Q: The target is the ABC transporter ATP binding/permease fusion protein from Legionella busanensis, possibly a single domain of it: MDINQLDPAEIRKSIGYIPQDTILFSGTLRDNIALSMPWSSDNAIIRASEVSGAIKFINKHPQGFNLHIGERGEGLSGGQRQLISITRGLVADPPILLMDEPTSAMDDLSEQELINHMLPYLQAKTLILITHKLTMLRLVNRLIILDNGRIVLDGPKEKVLAAINRNQTKKQAL

The starting minibinder is: QDAFPFPLKNGIIAIANDPEIFRAYRDKGNDRLTLTIYINDKAFEVDFNFSEDDKKLSDEELLRRFLRKIIRSIRDFL

Backbone model:
Amino acid sequence: MDINQLDPAEIRKSIGYIPQDTILFSGTLRDNIALSMPWSSDNAIIRASEVSGAIKFINKHPQGFNLHIGERGEGLSGGQRQLISITRGLVADPPILLMDEPTSAMDDLSEQELINHMLPYLQAKTLILITHKLTMLRLVNRLIILDNGRIVLDGPKEKVLAAINRNQTKKQAL
Amino acid sequence: QDAFPFPLKNGIIAIANDPEIFRAYRDKGNDRLTLTIYINDKAFEVDFNFSEDDKKLSDEELLRRFLRKIIRSIRDFL
Repeated sequence: MDINQLDPAEIRKSIGYIPQDTILFSGTLRDNIALSMPWSSDNAIIRASEVSGAIKFINKHPQGFNLHIGERGEGLSGGQRQLISITRGLVADPPILLMDEPTSAMDDLSEQELINHMLPYLQAKTLILITHKLTMLRLVNRLIILDNGRIVLDGPKEKVLAAINRNQTKKQAL
Repeated sequence: QDAFPFPLKNGIIAIANDPEIFRAYRDKGNDRLTLTIYINDKAFEVDFNFSEDDKKLSDEELLRRFLRKIIRSIRDFL
């Protein structure tokens, strides 16, 4: 009855989701970045690309955002595909970000550049991050550690990391 | 060195800001994750229970299921 109380655009404005597997389609980089928000302004797309650092590789190509990419992202490296996926999640400027191993295909330099761009951006945002990479933990202040489907640690990042370093004698006993 | 050194196959949830919206606890032998999100002043809660039947799955796969549950639940909420 009250259709205006249910607005799918409010969902996309509330949460940015960066899945592990980046799905790109044949089209421009702009089209891929704006996938969930097709009416996004050019400024929103540029800002999101600056925050992720994707703007750097996009600007190296003569066609920029108009670069046409092939089926399944043919022509981009794995790390570049991940940057496009991250940029896609940032376009709506959401207060909550969910990231699933967002840098698994990046080299160390590219990942550090991403982290450096994301740090100031994340100050007022909630991030929930799944990662295996120690460098990515620069973005966060709380860690929860699972072991075989069990929560074994939950706390401030520094305390959890310290507990892991002392760690293994506690696991064996009981 | 790209991976968290210990333990290699275990899942890591890393959180920045607003820890009050995310709880991790044990209830009757089952570990649970709950997330509370405020959208348009309404509280929305997602609850995820780690099942004994999922023990063959990696911790990463279990956490990925949690993220997907968050996304599906929010879409259904709005």

A: Every structure and outcome here is computed, with no experiment to confirm it.

Q: Is predicted binding preserved, improved, or reduced following Asn30→Gly in the binder?

A: Greatly reduced. Asn30 sits in a loop with no lasting hold on the target, yet the glycine design cannot be placed with confidence. The contacts don't explain this, and the starting design remains the baseline.

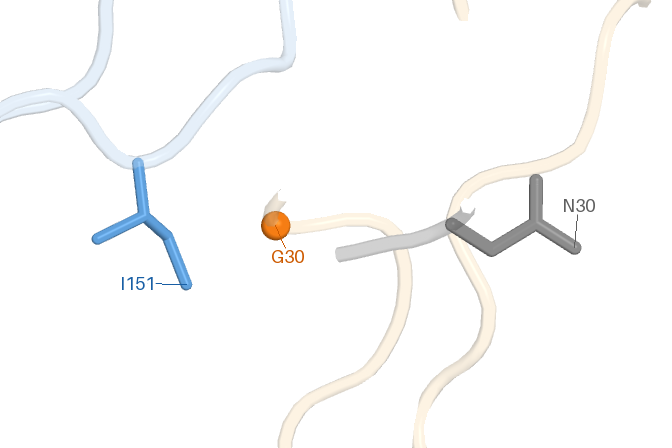
Asn30→Gly laid onto the baseline's pose near target Ile151, with the old side chain gray, the new one orange and target residues blue. In every panel, a dashed line is a polar contact in that particular model; the text follows the consensus of the predictions, so the two can differ.

Q: How would Ala24→Asp/Phe50→Leu/Leu67→Val change the interaction with the target?

A: It would be expected to weaken it sharply. In the baseline, Ala24 on the second strand meets target Ile144 and Ile151, loop residue Phe50 meets target Leu146, and Leu67 on the helix lies against target Tyr17, Asp100 and Ile130. No reliable pose emerges afterward. Adding charge to a greasy patch and shrinking hydrophobic side chains could both hurt, but the effects can't be separated.

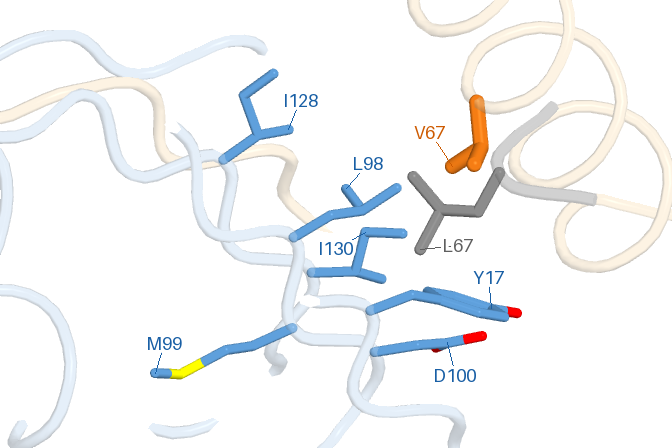
Leu67→Val, with target Tyr17, Leu98, Asp100 and Ile130.

Q: Does the Leu63→Gly variant hold on to the target more tightly?

A: Seemingly not; its predicted grip loosens. Leu63 reaches from the helix to target Ile130 and Leu146, which glycine only grazes. Binder Ile13 picks up both, but binder Phe22 loses target Ile144. Removing the leucine probably leaves a hydrophobic gap that is poorly filled.

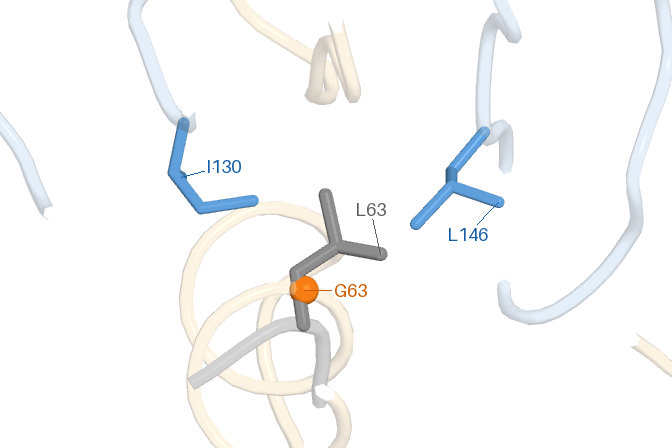
Leu63→Gly, with target Ile130 and Leu146.

Q: Verdict on Ala16→Asn?

A: Neutral in the prediction, so the baseline stands. Ala16, on the first strand, pairs backbone to backbone with target Leu127 and touches Val140. Asparagine keeps the pairing and hydrogen-bonds to the backbone of target Leu122, but gives up Val140. Binder Asn17 meanwhile loses its own bond to Leu122, so gains and losses may cancel.

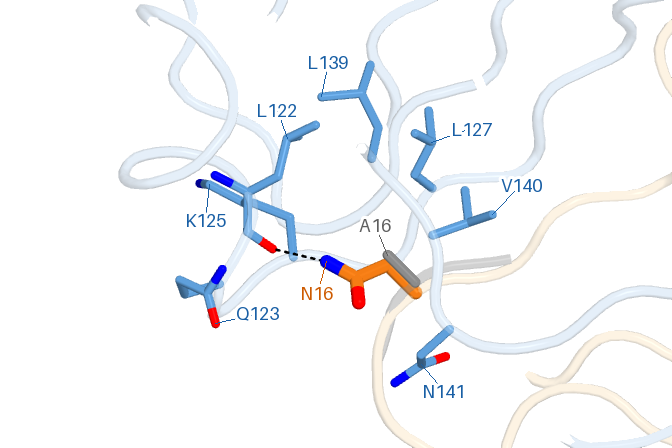
Ala16→Asn, with target Leu122, Leu127 and Val140.

Q: Is modelled binding preserved, improved, or reduced following Phe6→Val/Leu62→Phe/Arg68→Gly?

A: Heavily reduced. Loop residue Phe6 spans target Ile164, Asn167 and Gln168, while valine reaches only Ile164. On the helix, Phe62 gains target Leu146 where leucine only skimmed Gly149, and Gly68 loses arginine's faint touch on target Tyr17. The smaller loop side chain and a helix-loosening glycine are both plausible causes.

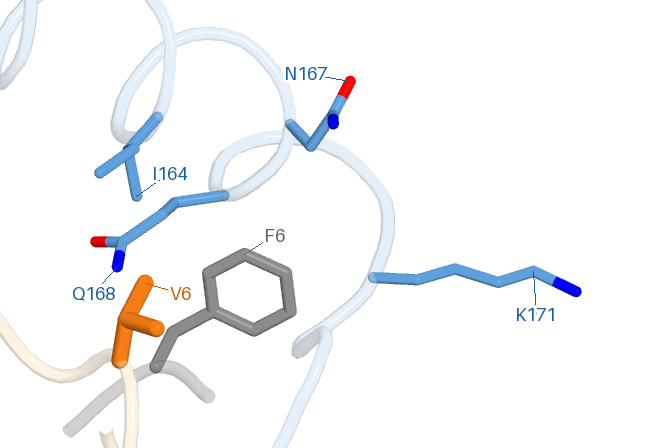
Phe6→Val, with target Ile164, Asn167 and Gln168.

Q: How would Asn10→Arg/Glu60→Ser/Leu63→Gly change the interaction?

A: It would weaken it severely, by prediction, leaving no trustworthy pose. In the baseline, loop residue Asn10 hydrogen-bonds to target Asp147 and the backbone of Leu146, while Glu60 on the helix rests against target His132, near the like-charged Glu101. Leu63→Gly is unfavorable alone, but the others' share is unknown.

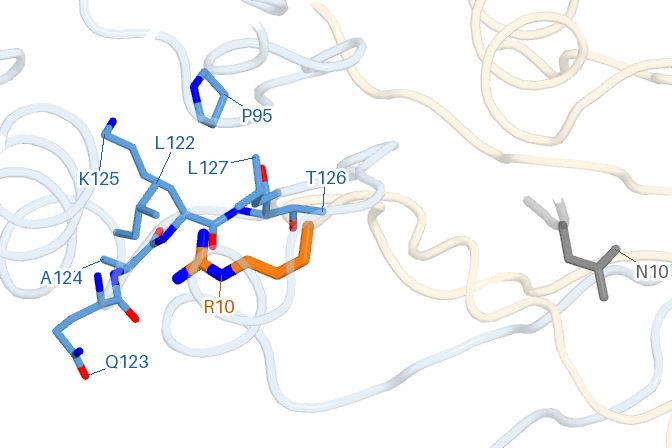
Asn10→Arg laid onto the baseline's pose, with target Leu122, Gln123, Lys125 and Leu127.

Q: Does the Arg26→Lys variant hold on more tightly?

A: Seemingly not; the modelled hold slackens. Both side chains put a positive charge near target Arg150, but only arginine hydrogen-bonds from this loop to the backbone of target Ile151. Binder Asp31 also loses its salt bridge to Arg150. Arginine's reach and forked tip probably matter more than its charge.

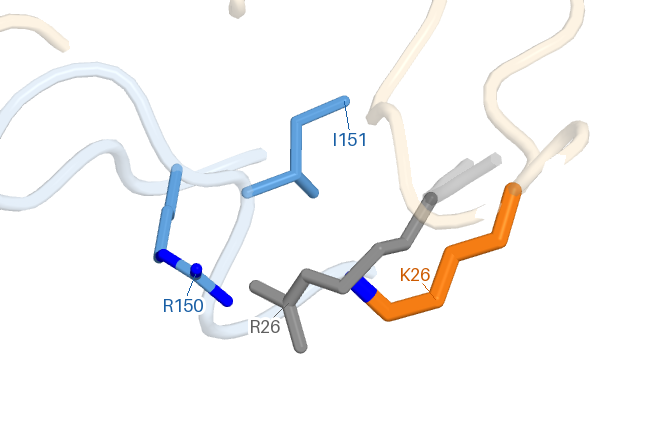
Arg26→Lys, with target Arg150 and Ile151.

Q: Verdict on Ala16→His/Pro19→Gln/Phe77→Ile?

A: Beneficial, as predicted, and this design becomes the baseline. His16 keeps alanine's contacts with target Leu127 and Val140, lies against Leu122, and hydrogen-bonds to the backbones of Leu122 and Leu139. Its ring offers both a surface for packing and nitrogens for bonding.

Loop residue Gln19 loses proline's backbone bond to target Arg142, only brushing Ala124 and Thr126, while binder Asp18 gains a salt bridge to that arginine. On the helix, Ile77 settles against target Ile11, where phenylalanine merely grazed Leu6. No single change can take the credit.

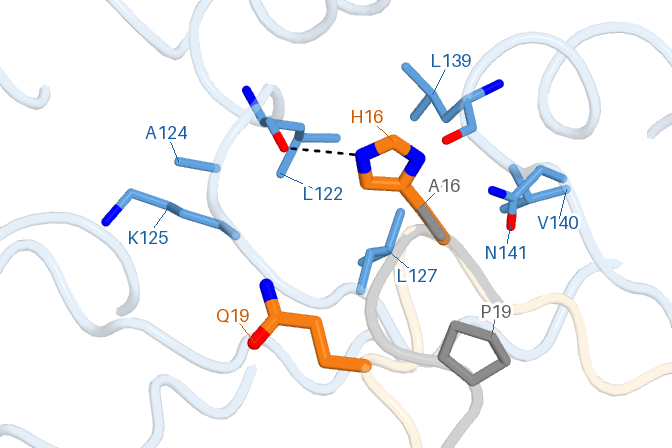
Ala16→His/Pro19→Gln, with target Leu122, Ala124, Leu127, Leu139 and Val140.

Q: Is computed binding preserved, improved, or reduced following Leu33→Trp?

A: Reduced by a wide margin. Leu33, on the third strand, hardly reaches target Ile151, whereas tryptophan presses against both it and Leu146. However, binder Ile15, Ile21 and Asp31 lose their packing with target Ile144, Ile96 and Arg150, respectively. The bulky ring may gain local contact at the expense of the wider fit.

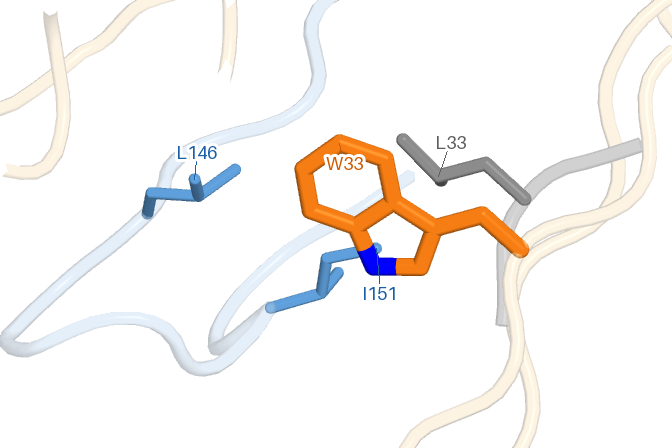
Leu33→Trp, with target Leu146 and Ile151.

Q: How would Tyr38→Ile change the interaction?

A: It would be expected to weaken it. Neither side chain at this third-strand position engages the target consistently, so the contacts offer no explanation. An effect on the binder's own fold is possible.

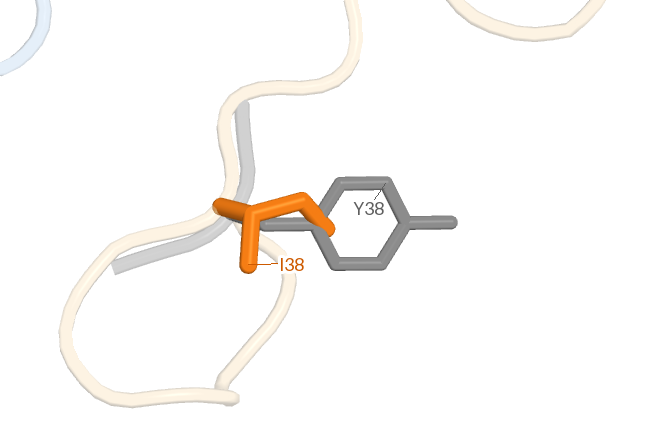
Tyr38→Ile, with no target residue close enough to be drawn.

Q: Does the Phe50→Ser variant hold on more tightly?

A: Seemingly not; a looser grip is predicted. Phenylalanine covers target Leu146, and serine trades that for a hydrogen bond to the backbone of target Gly149. Binder Ile13 also loses target Ile144. A small polar group appears to be a poor substitute for the ring on this hydrophobic surface.

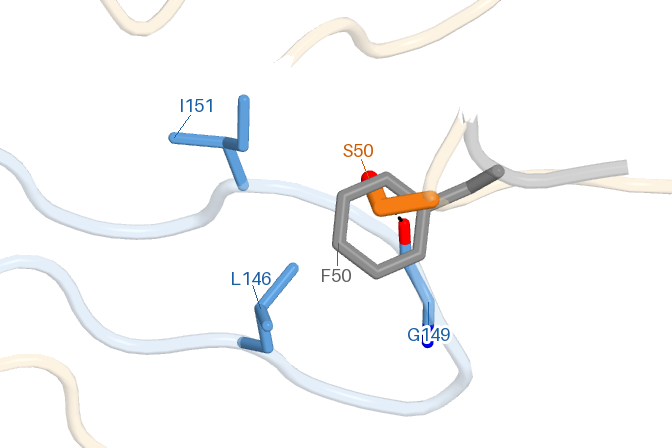
Phe50→Ser, with target Leu146, Gly149 and Ile151.

Q: Verdict on Asp59→Phe?

A: Strongly detrimental in the prediction. From the helix, Asp59 nestles against target Leu146 and Asp147 and hydrogen-bonds to the backbones of Asn148 and Gly149. Phenylalanine keeps only Leu146, and binder Asn10 loses its bond to that residue's backbone. The hydrogen bonds likely outweigh any repulsion between the aspartates.

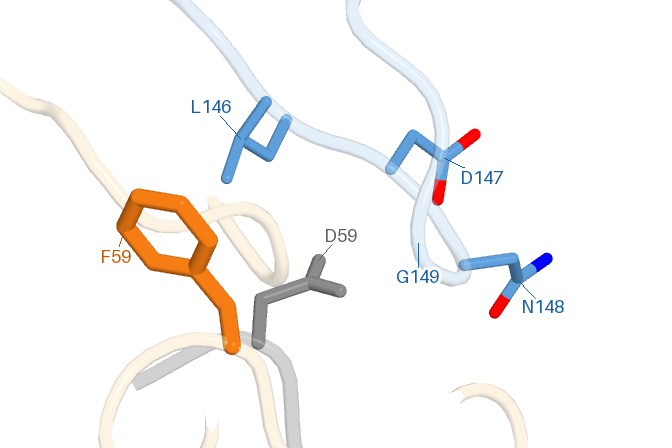
Asp59→Phe, with target Leu146, Asp147, Asn148 and Gly149.

Q: Is predicted binding preserved, improved, or reduced following Asn30→Gly on the current baseline?

A: Improved, and this becomes the new baseline. Asparagine has no regular partner on the target, and glycine only brushes target Arg150. Glycine might let the loop bend more comfortably, but the contacts explain neither the gain nor why the same change fares so badly in the starting design. Its effect seems to depend on the surrounding sequence.

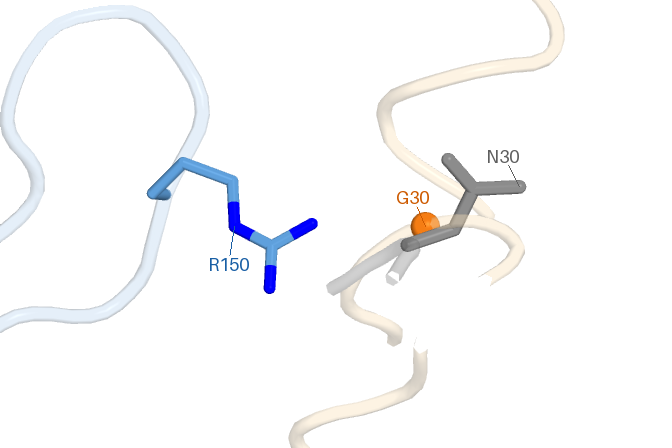
Asn30→Gly, with target Arg150.

Q: How would Pro7→Asn/Asp59→Phe/Glu60→Ser change the interaction?

A: It would weaken it greatly, as modelled. Loop position 7 stays clear of the target either way. Phe59 again keeps Leu146 but forfeits the bonds to the target's backbone, here at Asp147, Asn148 and Gly149. Ser60 removes a negative charge near target Asp100 and Glu101 but loses His132. Any electrostatic relief fails to rescue the design.

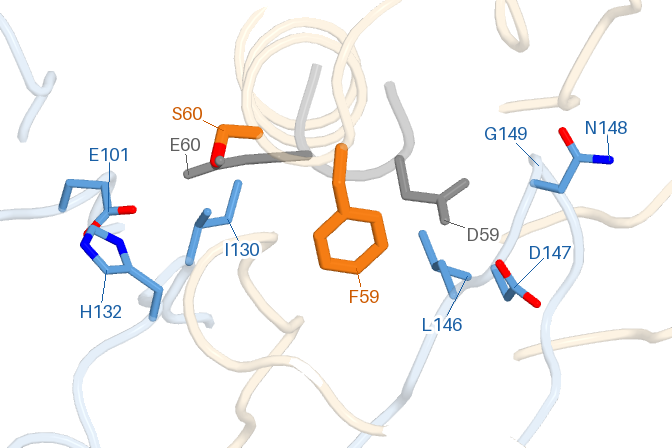
Asp59→Phe/Glu60→Ser, with target Glu101, His132 and Leu146 through Gly149.

Q: Does the His16→Asn/Ala24→Val/Ile39→Leu variant hold on more tightly?

A: Seemingly not; its predicted grip is far looser. Asn16 retains target Leu127, Val140 and the bond to Leu122, but loses histidine's packing against Leu122 and its bond to Leu139. Val24 presses on target Ile144, Ile151 and Asp154, which alanine now only skims. On the third strand, Leu39 swaps target Glu10 for Leu6, keeping Ile11 and Ser14. Binder Ile13 and Ile15 lose packing too, suggesting a poorer fit that can't be pinned on one change.

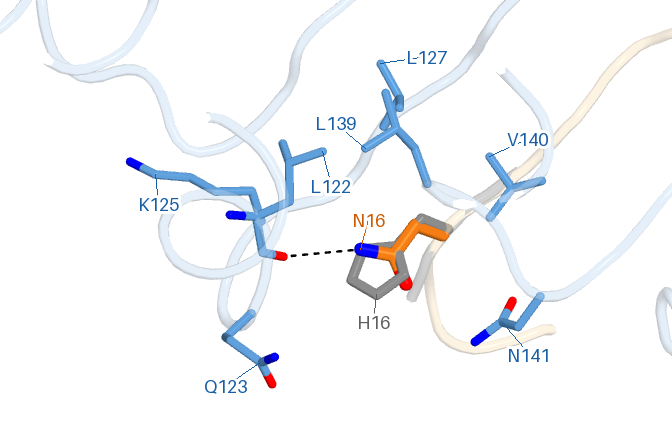
His16→Asn, with target Leu122, Leu127, Leu139 and Val140.

Q: Verdict on Asp59→Phe alone, now that the baseline has Gly30?

A: Highly detrimental, by prediction. The ring meets target His132 instead of Leu146, and aspartate's bonds to the backbone of target Asp147, Asn148 and Gly149 vanish. This supports the idea that the target's loop needs a hydrogen-bond acceptor here.

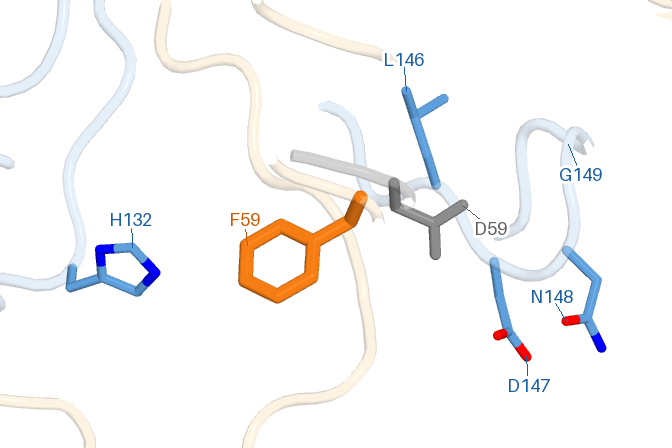
Asp59→Phe, with target His132 and Leu146 through Gly149.

Q: Is modelled binding preserved, improved, or reduced following Ala24→Lys/Leu63→Ile/Ile70→Leu?

A: Sharply reduced. Lys24 loses even alanine's light contacts around target Ile144 and Ile151. Ile63 keeps target Ile130 but drops Leu146, and Leu70, further along the helix, moves from target Leu98 to Ile128. The whole binder shifts. Either the long charged side chain or the altered branching on the helix could be responsible.

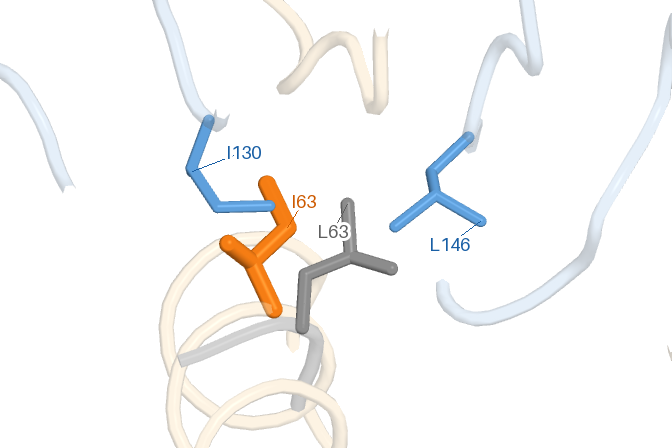
Leu63→Ile, with target Ile130 and Leu146.

Q: Which design comes out best overall?

A: The one carrying Ala16→His/Pro19→Gln/Asn30→Gly/Phe77→Ile, with a confidently modelled interface and predicted binding far better than at the start: QDAFPFPLKNGIIAIHNDQEIFRAYRDKGGDRLTLTIYINDKAFEVDFNFSEDDKKLSDEELLRRFLRKIIRSIRDIL

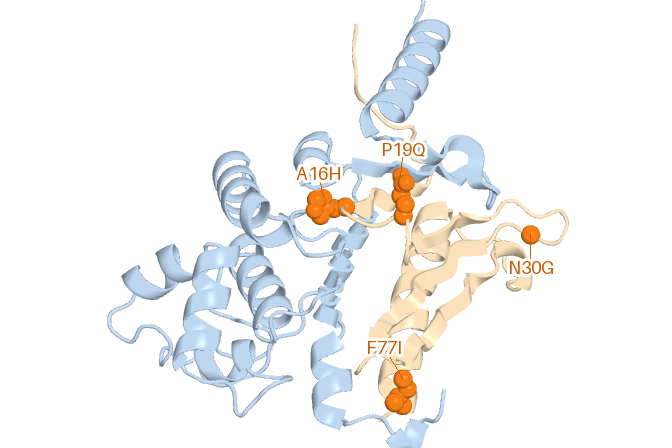
The whole final complex, with the target pale blue, the binder pale orange and the side chains that differ from the start as orange spheres.

Q: What does this target want from a binder?

A: The predictions favor a strand, binder residues 11 to 16, that pairs with the target's backbone at Leu127 and Leu129 and along Asn141 to Leu146. Around it they favor well-fitted hydrophobic side chains, notably Phe50 against target Leu146 and Leu63 against Ile130 and Leu146. Binder Leu67, Ile70 and Ile71 extend that surface over target Leu98, though their individual worth is untested.

Among polar residues, they favor Asp59 bonding to the backbone of the target's Asp147 to Gly149 loop, and Arg26 bonding to the backbone of target Ile151, with binder Asp31 pairing with target Arg150. His16, Gln19 and Ile77 are supported as a group, and Gly30 only in their company.

They disfavor stripping the hydrophobic side chains at binder positions 50 and 63, forcing tryptophan into 33, and replacing Asp59 with phenylalanine or Arg26 with lysine. Even a residue away from the interface can matter, as Tyr38 suggests, and a new contact is no guarantee of better predicted binding.